# Fitting a nanobody to an acidic helix on YhbY

An exposed helix bearing acidic side chains poses a chemical problem. Its carboxylates are well solvated, so a binder that covers them must replace the water with hydrogen bonds or opposite charges, while also fitting the nonpolar groups nearby. Here that helix belongs to YhbY, a ribosome assembly RNA-binding protein from Betaproteobacteria.

Target sequence: MKITLSPIERQALKARAHPLSPLVIIGDNGLSASVIREIDRTLKAHELIKIRANTDDREQRIAWMAELCDALAAAPVQQIGKTLVIWRENPEKVKERAKAARPPQKPRERRLTKHQEEMRATGQMKAKAQTKPRSKAR

Starting nanobody: QVQLVESGGGLVQAGGSLRLSCAASGSTFSDYIMGWYRQAPGKQRDFLAVIYLRGSTNYADSVKGRFTISRDNAKNTAYLQMNSLKVEDTAVYYCAAKEIGDPKFDYWGQGTQVTVSS

This is the structural model for those sequences.
């Protein structure tokens, strides 16, 4: 799971988030277990969300952002005033986007047999892309 | 209701290292966000480091790069590794704990003295 955004990715997410309305409010009961579950569900559905952190305590809003992103493995995108913007990719939605971007593939006849599944168990068909995040400046 | 006990303090020469431990009991340790603070005589208690439930960390600028907070949930213990110690690091060091979402750290140890001699 990716938890670090490149500067380009973060800027694009900020732009996408600008017109969104908050989908979740952290209200008088604070960042409770039920609010955390609601945020998790909302991230699964939308990946990029705004949260309204309804407290005047600036240090508390900063703490909630850090705690929430750690607990849910989400990336912080932006925090302005009482608005928190976070991102978490949903693997099912990534697969859907990838399929929609490619022509239909010929179905594999199921060859699978019991088991030469060794080659599949090793995951060779999923050769990794050679993409590296930018290293930090020295 | 967690109870915290610091250990590992003592006298160390400047440039040296110490590792502080914070043993937790009385509650499920993995549910707590852990922090380290220090207080020198006549000064306010200063934030040093925090480690969140899944291991993300944050540090005060004054110790970033020299101090490392860590946790071992199996041992119910948090740690503060302190390297390149300076005379200015002399203080009582406190371990603290809070639940996610709480506005402040509510649980504190009694502190352990760290003295850095030149």
């Amino acid at each position: 799971m990716k938890i670090t955004l490149s500067p380009i990715e973060r800027q694009a997410l900020k732009a996408r988030a600008h017109p969104l309305s908050p989908l979740v409010i952290i209200g008088d009961n604070g960042l409770s277990a039920s609010v955390i579950r609601e945020i998790d569900r909302t991230l699964k559905a939308h990946e990029l969300i705004k949260i309204r952190a309804n407290t005047d305590d600036r240090e508390q809003r900063i703490a909630w952002m850090a705690e929430l992103c750690d607990a849910l493995a989400a990336a912080p995108v932006q925090q302005i005033g009482k608005t928190l913007v976070i991102w978490r990719e949903n693997p099912e939605k990534v697969k859907e986007r990838a399929k929609a971007a490619r022509p239909p593939q010929k179905p594999r006849e199921r060859r699978l047999t019991k088991h030469q599944e060794e080659m599949r168990a090793t995951g060779q068909m999923k050769a990794k892309a050679q993409t590296k995040p930018r290293s930090k400046a020295r | 209701q967690v109870q915290l006990v610091e250990s590992g303090g003592g006298l160390v020469q400047a440039g040296g290292s110490l590792r502080l431990s914070c043993a937790a009991s009385g509650s499920t340790f993995s549910d707590y966000i852990m922090g380290w603070y220090r207080q020198a005589p006549g000064k306010q208690r200063d934030f040093l480091a925090v480690i969140y439930l899944r291991g993300s960390t944050n540090y005060a600028d004054s110790v970033k790069g020299r101090f490392t907070i860590s946790r071992d949930n199996a041992k119910n213990t948090a740690y503060l590794q302190m390297n390149s110690l300076k005379v200015e690091d002399t203080a009582v060091y406190y371990c603290a704990a809070k639940e996610i979402g709480d506005p402040k750290f509510d649980y504190w140890g009694q502190g352990t003295q760290v003295t850095v001699s030149s």

Residues are numbered sequentially along each chain, not by an antibody scheme. All structures and outcomes here are a model's predictions, plausible but untested by experiment.

At the start, the binder's CDR2 loop lies against target Ala66, Glu67, Asp70 and Ala71, with several hydrogen bonds to Asp70. Binder Ile33 in CDR1, and Lys98, Ile100 and Gly101 in CDR3, meet target Glu67. Each candidate is compared with the parent sequence, the best design up to that point. Mutations are always in the binder.

## 1. Arg54 to Gly, Ile100 to Phe, Pro103 to Arg

Arg54 rests on target Asp70 and Ala71 and hydrogen-bonds to both, Ile100 packs against Ile36 and Glu67, and Pro103 grazes Gln60. What follows from changing all three?

The candidate is predicted to impair binding greatly and is dropped. The pose shifts: Phe100 adds target Leu31 and Ala71, and Arg103 forms a salt bridge with Asp57, but Gly54 keeps only a backbone hydrogen bond to Asp70. The lost arginine packing may outweigh the gains, though no mutation is tested alone.

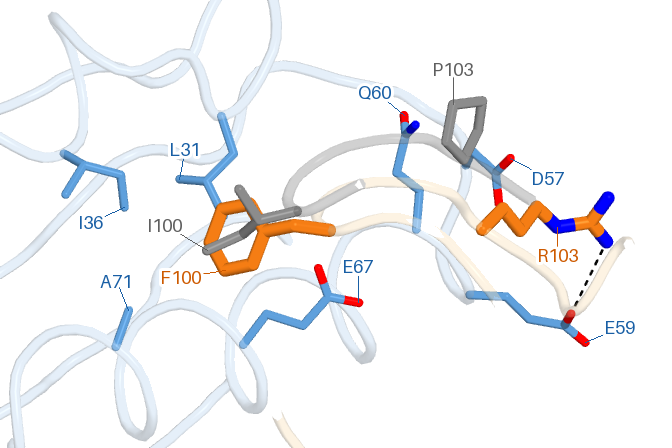
Ile100 to Phe and Pro103 to Arg near target Leu31, Ile36, Asp57 and Glu67, with old side chains gray, new ones orange and target residues blue. Dashes in these pictures mark polar contacts in a single prediction; some don't hold up in repeat predictions, and the text doesn't count them.

## 2. Gly55 to His, Asp102 to Lys

The backbone of Gly55 hydrogen-bonds to target Asp70, while Asp102 brushes Glu67. How does this pair fare?

It is superior by the score, and both mutations enter the parent sequence. His55 only grazes target Asp70, Lys102 only grazes Gln60, and binder Arg54 loses its hydrogen bond to the Ala71 backbone. These contacts do not explain the gain; removing a negative charge near Glu67 might.

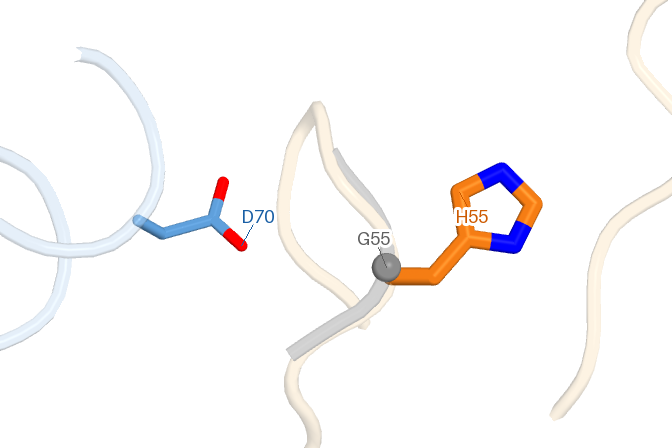
Gly55 to His beside target Asp70.

## 3. Ile100 to Leu, Gly101 to Asp, Pro103 to His

Ile100 contacts target Ile36 and Glu67, the Gly101 backbone now hydrogen-bonds to Trp64 and Glu67, and Pro103 skims Gln60. What does this CDR3 revision do?

It is far inferior by the score, so the parent sequence stands. The model cannot place the binder reliably. An aspartate near target Glu67 could be repelled, but the other mutations may share the blame.

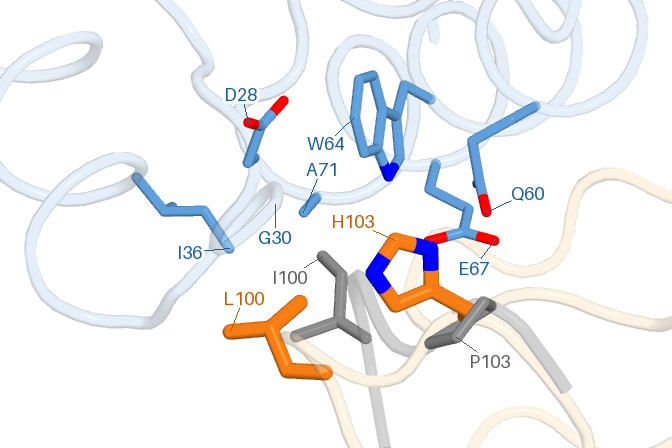
Ile100 to Leu and Pro103 to His, overlaid on the parent's pose near target Ile36, Gln60 and Glu67.

## 4. Tyr52 to Leu, Lys98 to Ser

Tyr52 lies across target Ala66, Glu67 and Asp70, and Lys98 forms a salt bridge with Glu67. What happens with smaller residues here?

Predicted binding is greatly impaired, and neither mutation is kept. The binder docks differently, with Leu52 against target Glu89, Pro91 and Val94, and Ser98 lacking a stable partner. Losing both the ring and the charge pair probably frees it from the helix.

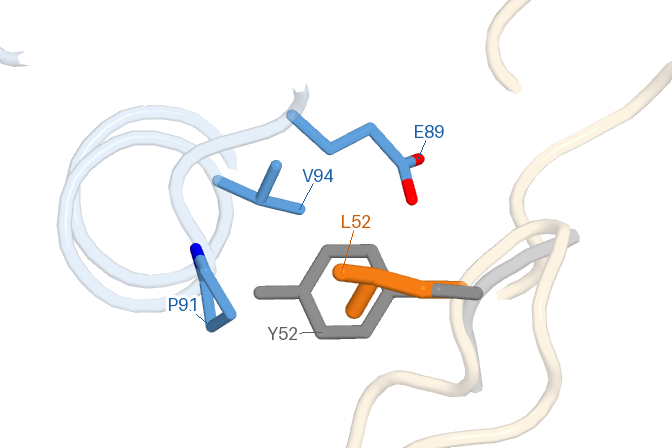
Tyr52 to Leu near target Glu89, Pro91 and Val94, with the old binder overlaid on the new pose.

## 5. Ile100 to Arg, Gly101 to Trp

Ile100 packs against target Ile36 and Glu67, while Gly101 bonds through its backbone to Trp64 and Glu67. How do two large side chains compare?

The candidate is inferior by the score and is set aside. Trp101 spreads over target Leu31, Ile36, Glu67, Leu68 and Ala71, keeping the backbone bond to Glu67 but not to Trp64. Arg100 scarcely reaches Glu67. The indole seems to take over the isoleucine's nonpolar patch without repaying what is lost.

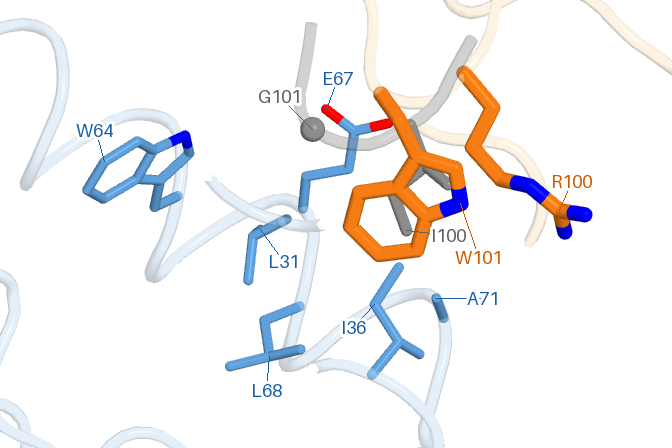
Gly101 to Trp and Ile100 to Arg near target Leu31, Ile36, Glu67 and Leu68.

## 6. Tyr52 to His, Leu53 to Glu

Tyr52 covers target Ala66, Glu67 and Asp70, and the Leu53 backbone hydrogen-bonds to Asp70. What is the effect of a more polar pair?

The pair is predicted to impair binding severely, leaving the parent sequence unchanged. No dependable pose emerges. Glu53 would bring negative charge close to target Asp70, and the smaller ring may cover the helix less well.

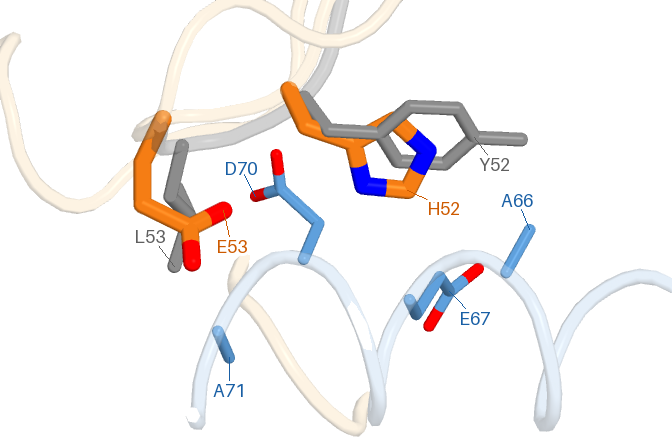
Tyr52 to His and Leu53 to Glu, overlaid on the parent's pose near target Ala66, Glu67 and Asp70.

## 7. Asn58 to Asp

Asn58, in CDR2, has no lasting contact with the target. What does a negative charge do here?

This mutation is predicted to improve binding and joins the parent sequence. Asp58 forms a salt bridge with target Lys2, which also gains packing from binder Ser56 and a backbone hydrogen bond from Thr57. The charge pair likely draws the target's N-terminus against the loop.

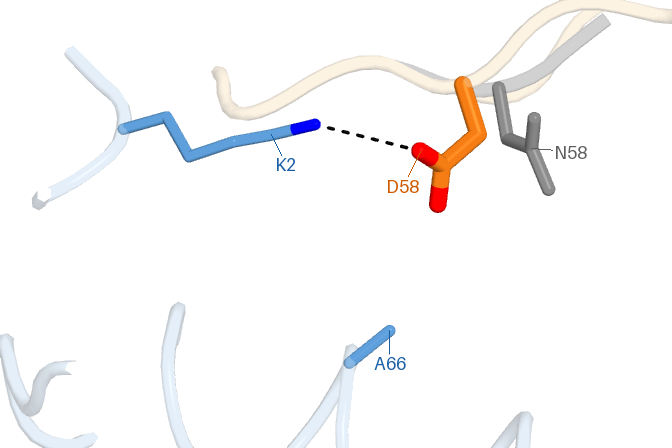
Asn58 to Asp near target Lys2 and Ala66.

## 8. Tyr52 to Gly, Leu53 to Val, Gly101 to Leu

Tyr52 packs along the target helix, while Leu53 makes a backbone hydrogen bond to Asp70 and Gly101 does so to Trp64 and Glu67. How does redistributing their bulk work out?

By the score it is far inferior, and it is discarded. The binder has no well-defined placement. Glycine removes the side chain covering target Ala66, Glu67 and Asp70, one plausible cause among three.

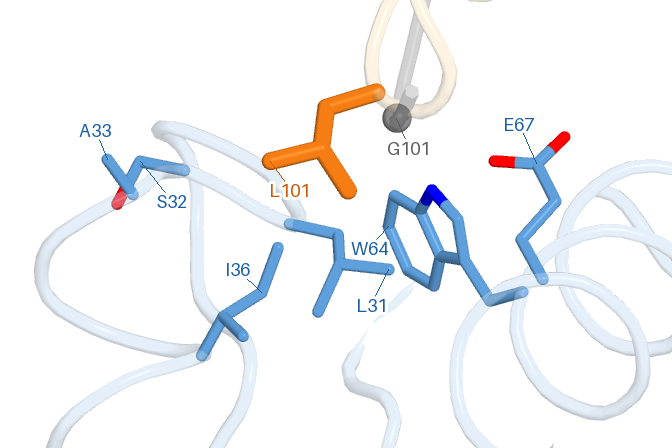
Gly101 to Leu, overlaid on the parent's pose near target Leu31, Trp64 and Glu67.

## 9. Gly101 to Ser

Gly101 meets target Trp64 and Glu67 through backbone hydrogen bonds. What does a small hydroxyl side chain change?

Serine is predicted to impair binding sharply, so glycine stays. The model finds no trustworthy pose. In this parent sequence, the loop may need glycine's small size or backbone freedom to make those bonds.

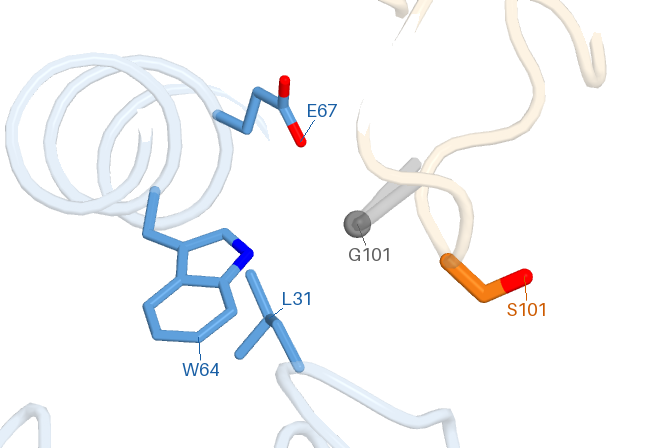
Gly101 to Ser, overlaid on the parent's pose near target Leu31, Trp64 and Glu67.

## 10. His55 to Gly, Gly101 to Ser

His55 lightly touches target Asp70, and Gly101 bonds to Trp64 and Glu67. What if the original glycine returns at 55 alongside serine at 101?

This candidate is also far inferior by the score and is not kept. Its pose remains uncertain. Ser101 does as much alone, so little is learned about position 55.

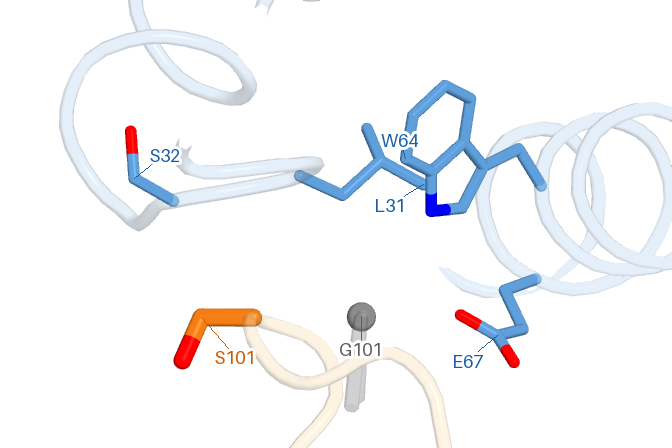
Gly101 to Ser near target Leu31, Ser32, Trp64 and Glu67.

## 11. Ile33 to Met, Leu53 to Asn

Ile33 presses against target Glu67, and the Leu53 backbone bonds to Asp70. How do these replacements compare?

Together they are predicted to impair binding greatly, and the parent sequence is retained. No convincing complex forms in the model. Flexible methionine may support Glu67 less well, or asparagine may unsettle CDR2; the two cannot be separated.

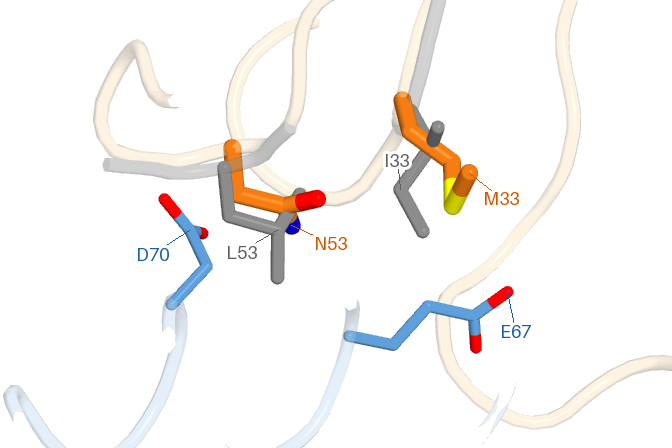
Ile33 to Met and Leu53 to Asn, overlaid on the parent's pose near target Glu67 and Asp70.

## 12. Gly101 to His

Gly101 still holds its backbone bonds to target Trp64 and Glu67. What does an imidazole ring do here?

The result is far inferior by the score, and histidine is rejected. The binder cannot be positioned with confidence. Bulk alone is an unlikely explanation, since Trp101 docks when paired with Arg100; the neighboring residues may decide what fits.

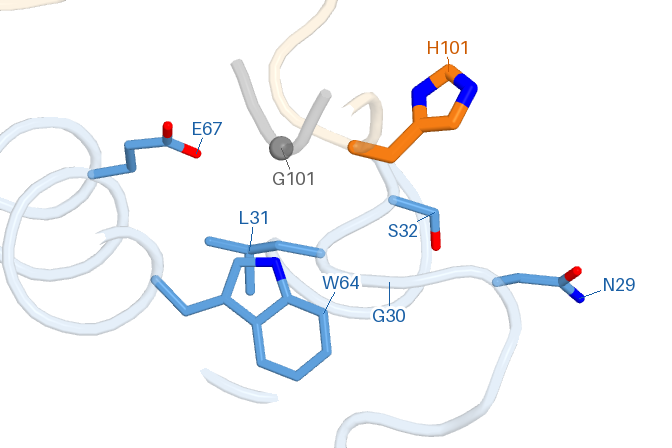
Gly101 to His near target Asn29, Leu31, Trp64 and Glu67.

## 13. Tyr52 to Arg, Gly101 to Ser, Pro103 to Asn

Tyr52 spans target Ala66, Glu67 and Asp70, Gly101 bonds to Trp64 and Glu67, and Pro103 grazes Gln60. What comes of this combination?

It is predicted to improve binding, and all three mutations pass into the parent sequence. Arg52 covers the same target residues as tyrosine, adding positive charge beside the acids. Ser101 gives up the backbone bonds and brushes Asn29, Leu31 and Ser32, while Asn103 packs against Gln60 and hydrogen-bonds to Trp64. Binder Ile100 gains target Leu31, but binder residues 56 to 58 lose Lys2.

Replacing proline may let CDR3 rearrange around a serine it previously tolerated poorly, though no single mutation can take the credit.

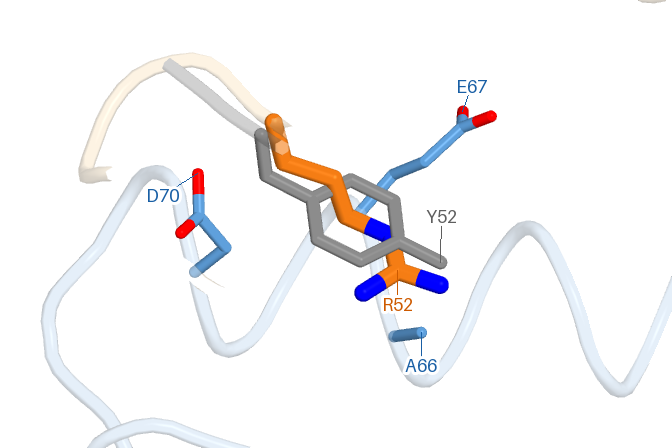
Tyr52 to Arg beside target Ala66, Glu67 and Asp70.

## 14. Ser56 to Asn

Ser56 packs against target Asp70 and hydrogen-bonds to it through both backbone and side chain. How does an amide compare with the hydroxyl?

Asparagine is inferior by the score, so serine remains. Asn56 touches target Lys2 and Asp70 and keeps the backbone bond, but the side-chain bond disappears. The short hydroxyl probably fits the carboxylate better.

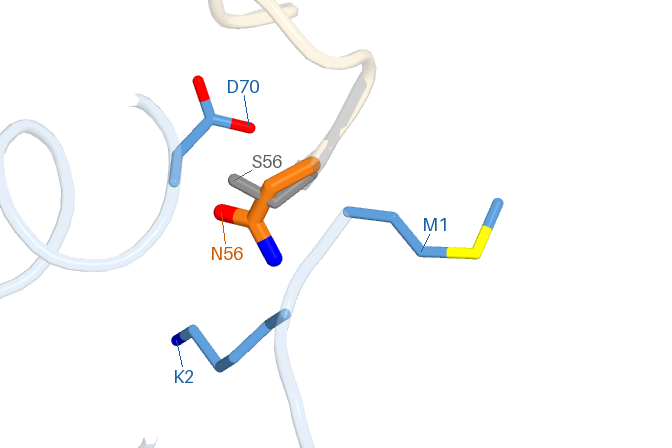
Ser56 to Asn near target Met1, Lys2 and Asp70.

## 15. Leu53 to Lys, Arg54 to Tyr

Both residues make backbone hydrogen bonds to target Asp70, and Arg54 also lies on Asp70 and Ala71. What happens when the positive charge moves by one position?

Predicted binding is greatly impaired, and the candidate is abandoned. Tyr54 reproduces the arginine's contacts, but Lys53 loses its backbone bond and hardly touches Asp70. The loop's grip on that carboxylate may be distorted, though the contacts only partly explain so large a drop.

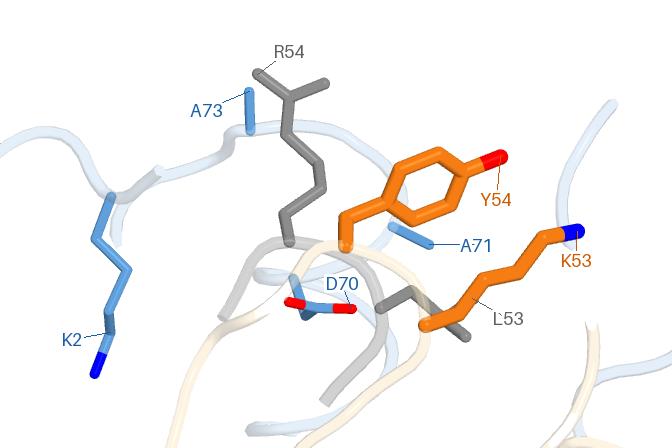
Arg54 to Tyr and Leu53 to Lys near target Asp70, Ala71 and Ala73.

## 16. Arg52 to Lys, Leu53 to Ile, Ile100 to Met

Arg52 covers target Ala66, Glu67 and Asp70, Leu53 bonds to Asp70, and Ile100 contacts Leu31, Ile36 and Glu67. How do three conservative mutations fare?

They are far inferior by the score, and none is adopted. The model settles on no reliable pose. Charge and hydrophobicity are roughly preserved, suggesting that side-chain shape matters at one or more of these positions.

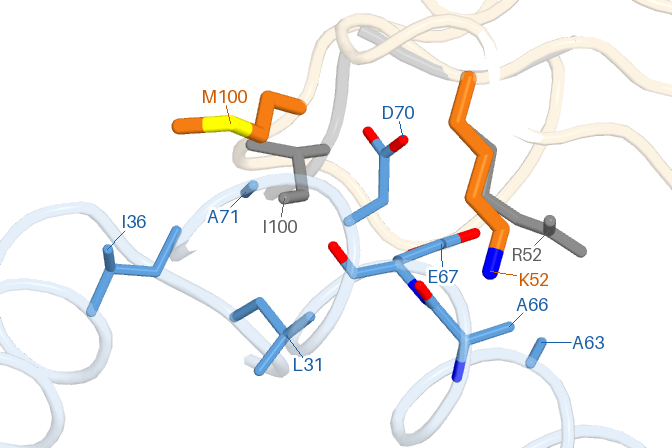
Ile100 to Met and Arg52 to Lys, overlaid on the parent's pose near target Leu31, Ile36, Glu67 and Asp70.

## 17. Arg54 to Lys, Ile100 to Glu, Asn103 to His

Arg54 engages target Asp70 and Ala71, Ile100 packs against Leu31, Ile36 and Glu67, and Asn103 meets Gln60 and Trp64. What do these mutations bring?

They are predicted to impair binding heavily, so the parent sequence holds. The binder's placement becomes uncertain. Glu100 is a likely contributor, since it would put a carboxylate against nonpolar residues and beside target Glu67.

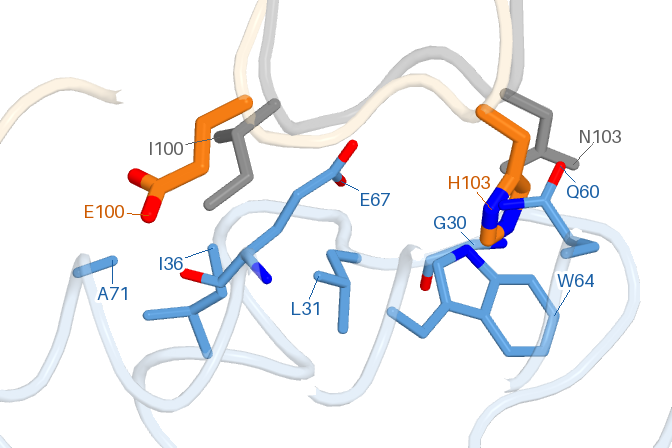
Asn103 to His and Ile100 to Glu, overlaid on the parent's pose near target Ile36, Gln60, Trp64 and Glu67.

## What this target wants from a binder

Candidate 13 is the best overall, far superior to the start by the score and with a confidently predicted interface. It carries Tyr52 to Arg, Gly55 to His, Asn58 to Asp, Gly101 to Ser, Asp102 to Lys and Pro103 to Asn.

Final nanobody: QVQLVESGGGLVQAGGSLRLSCAASGSTFSDYIMGWYRQAPGKQRDFLAVIRLRHSTDYADSVKGRFTISRDNAKNTAYLQMNSLKVEDTAVYYCAAKEISKNKFDYWGQGTQVTVSS

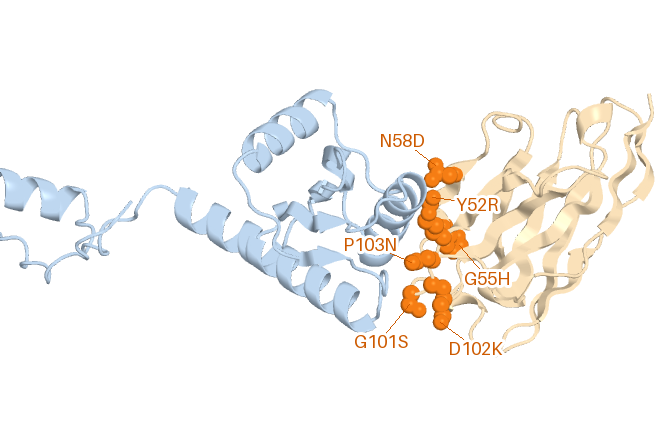
The final complex, with the target pale blue, the binder pale orange and side chains that differ from the start as orange spheres.

The predictions favor a CDR2 that surrounds target Asp70 with backbone hydrogen bonds from binder residues 53 to 56, plus the small hydroxyl of Ser56. They favor a broad side chain at 52, tyrosine or arginine, across the helix, and Arg54 over Ala71. Every candidate that replaces Leu53 fares much worse, although each carries other mutations.

Target Glu67 is best met in these models by the charge of binder Lys98, with packing from Ile33 and Ile100. The branched, nonpolar Ile100 also covers target Leu31 and Ile36, while the amide of Asn103 serves Gln60 and Trp64. Binder Asp58 helps when it pairs with target Lys2, a contact absent from the final model.

The predictions discourage acidic residues facing Glu67 or Asp70, small side chains at 52, and replacing Gly101 on its own. Serine is favored there only in the company of Arg52 and Asn103.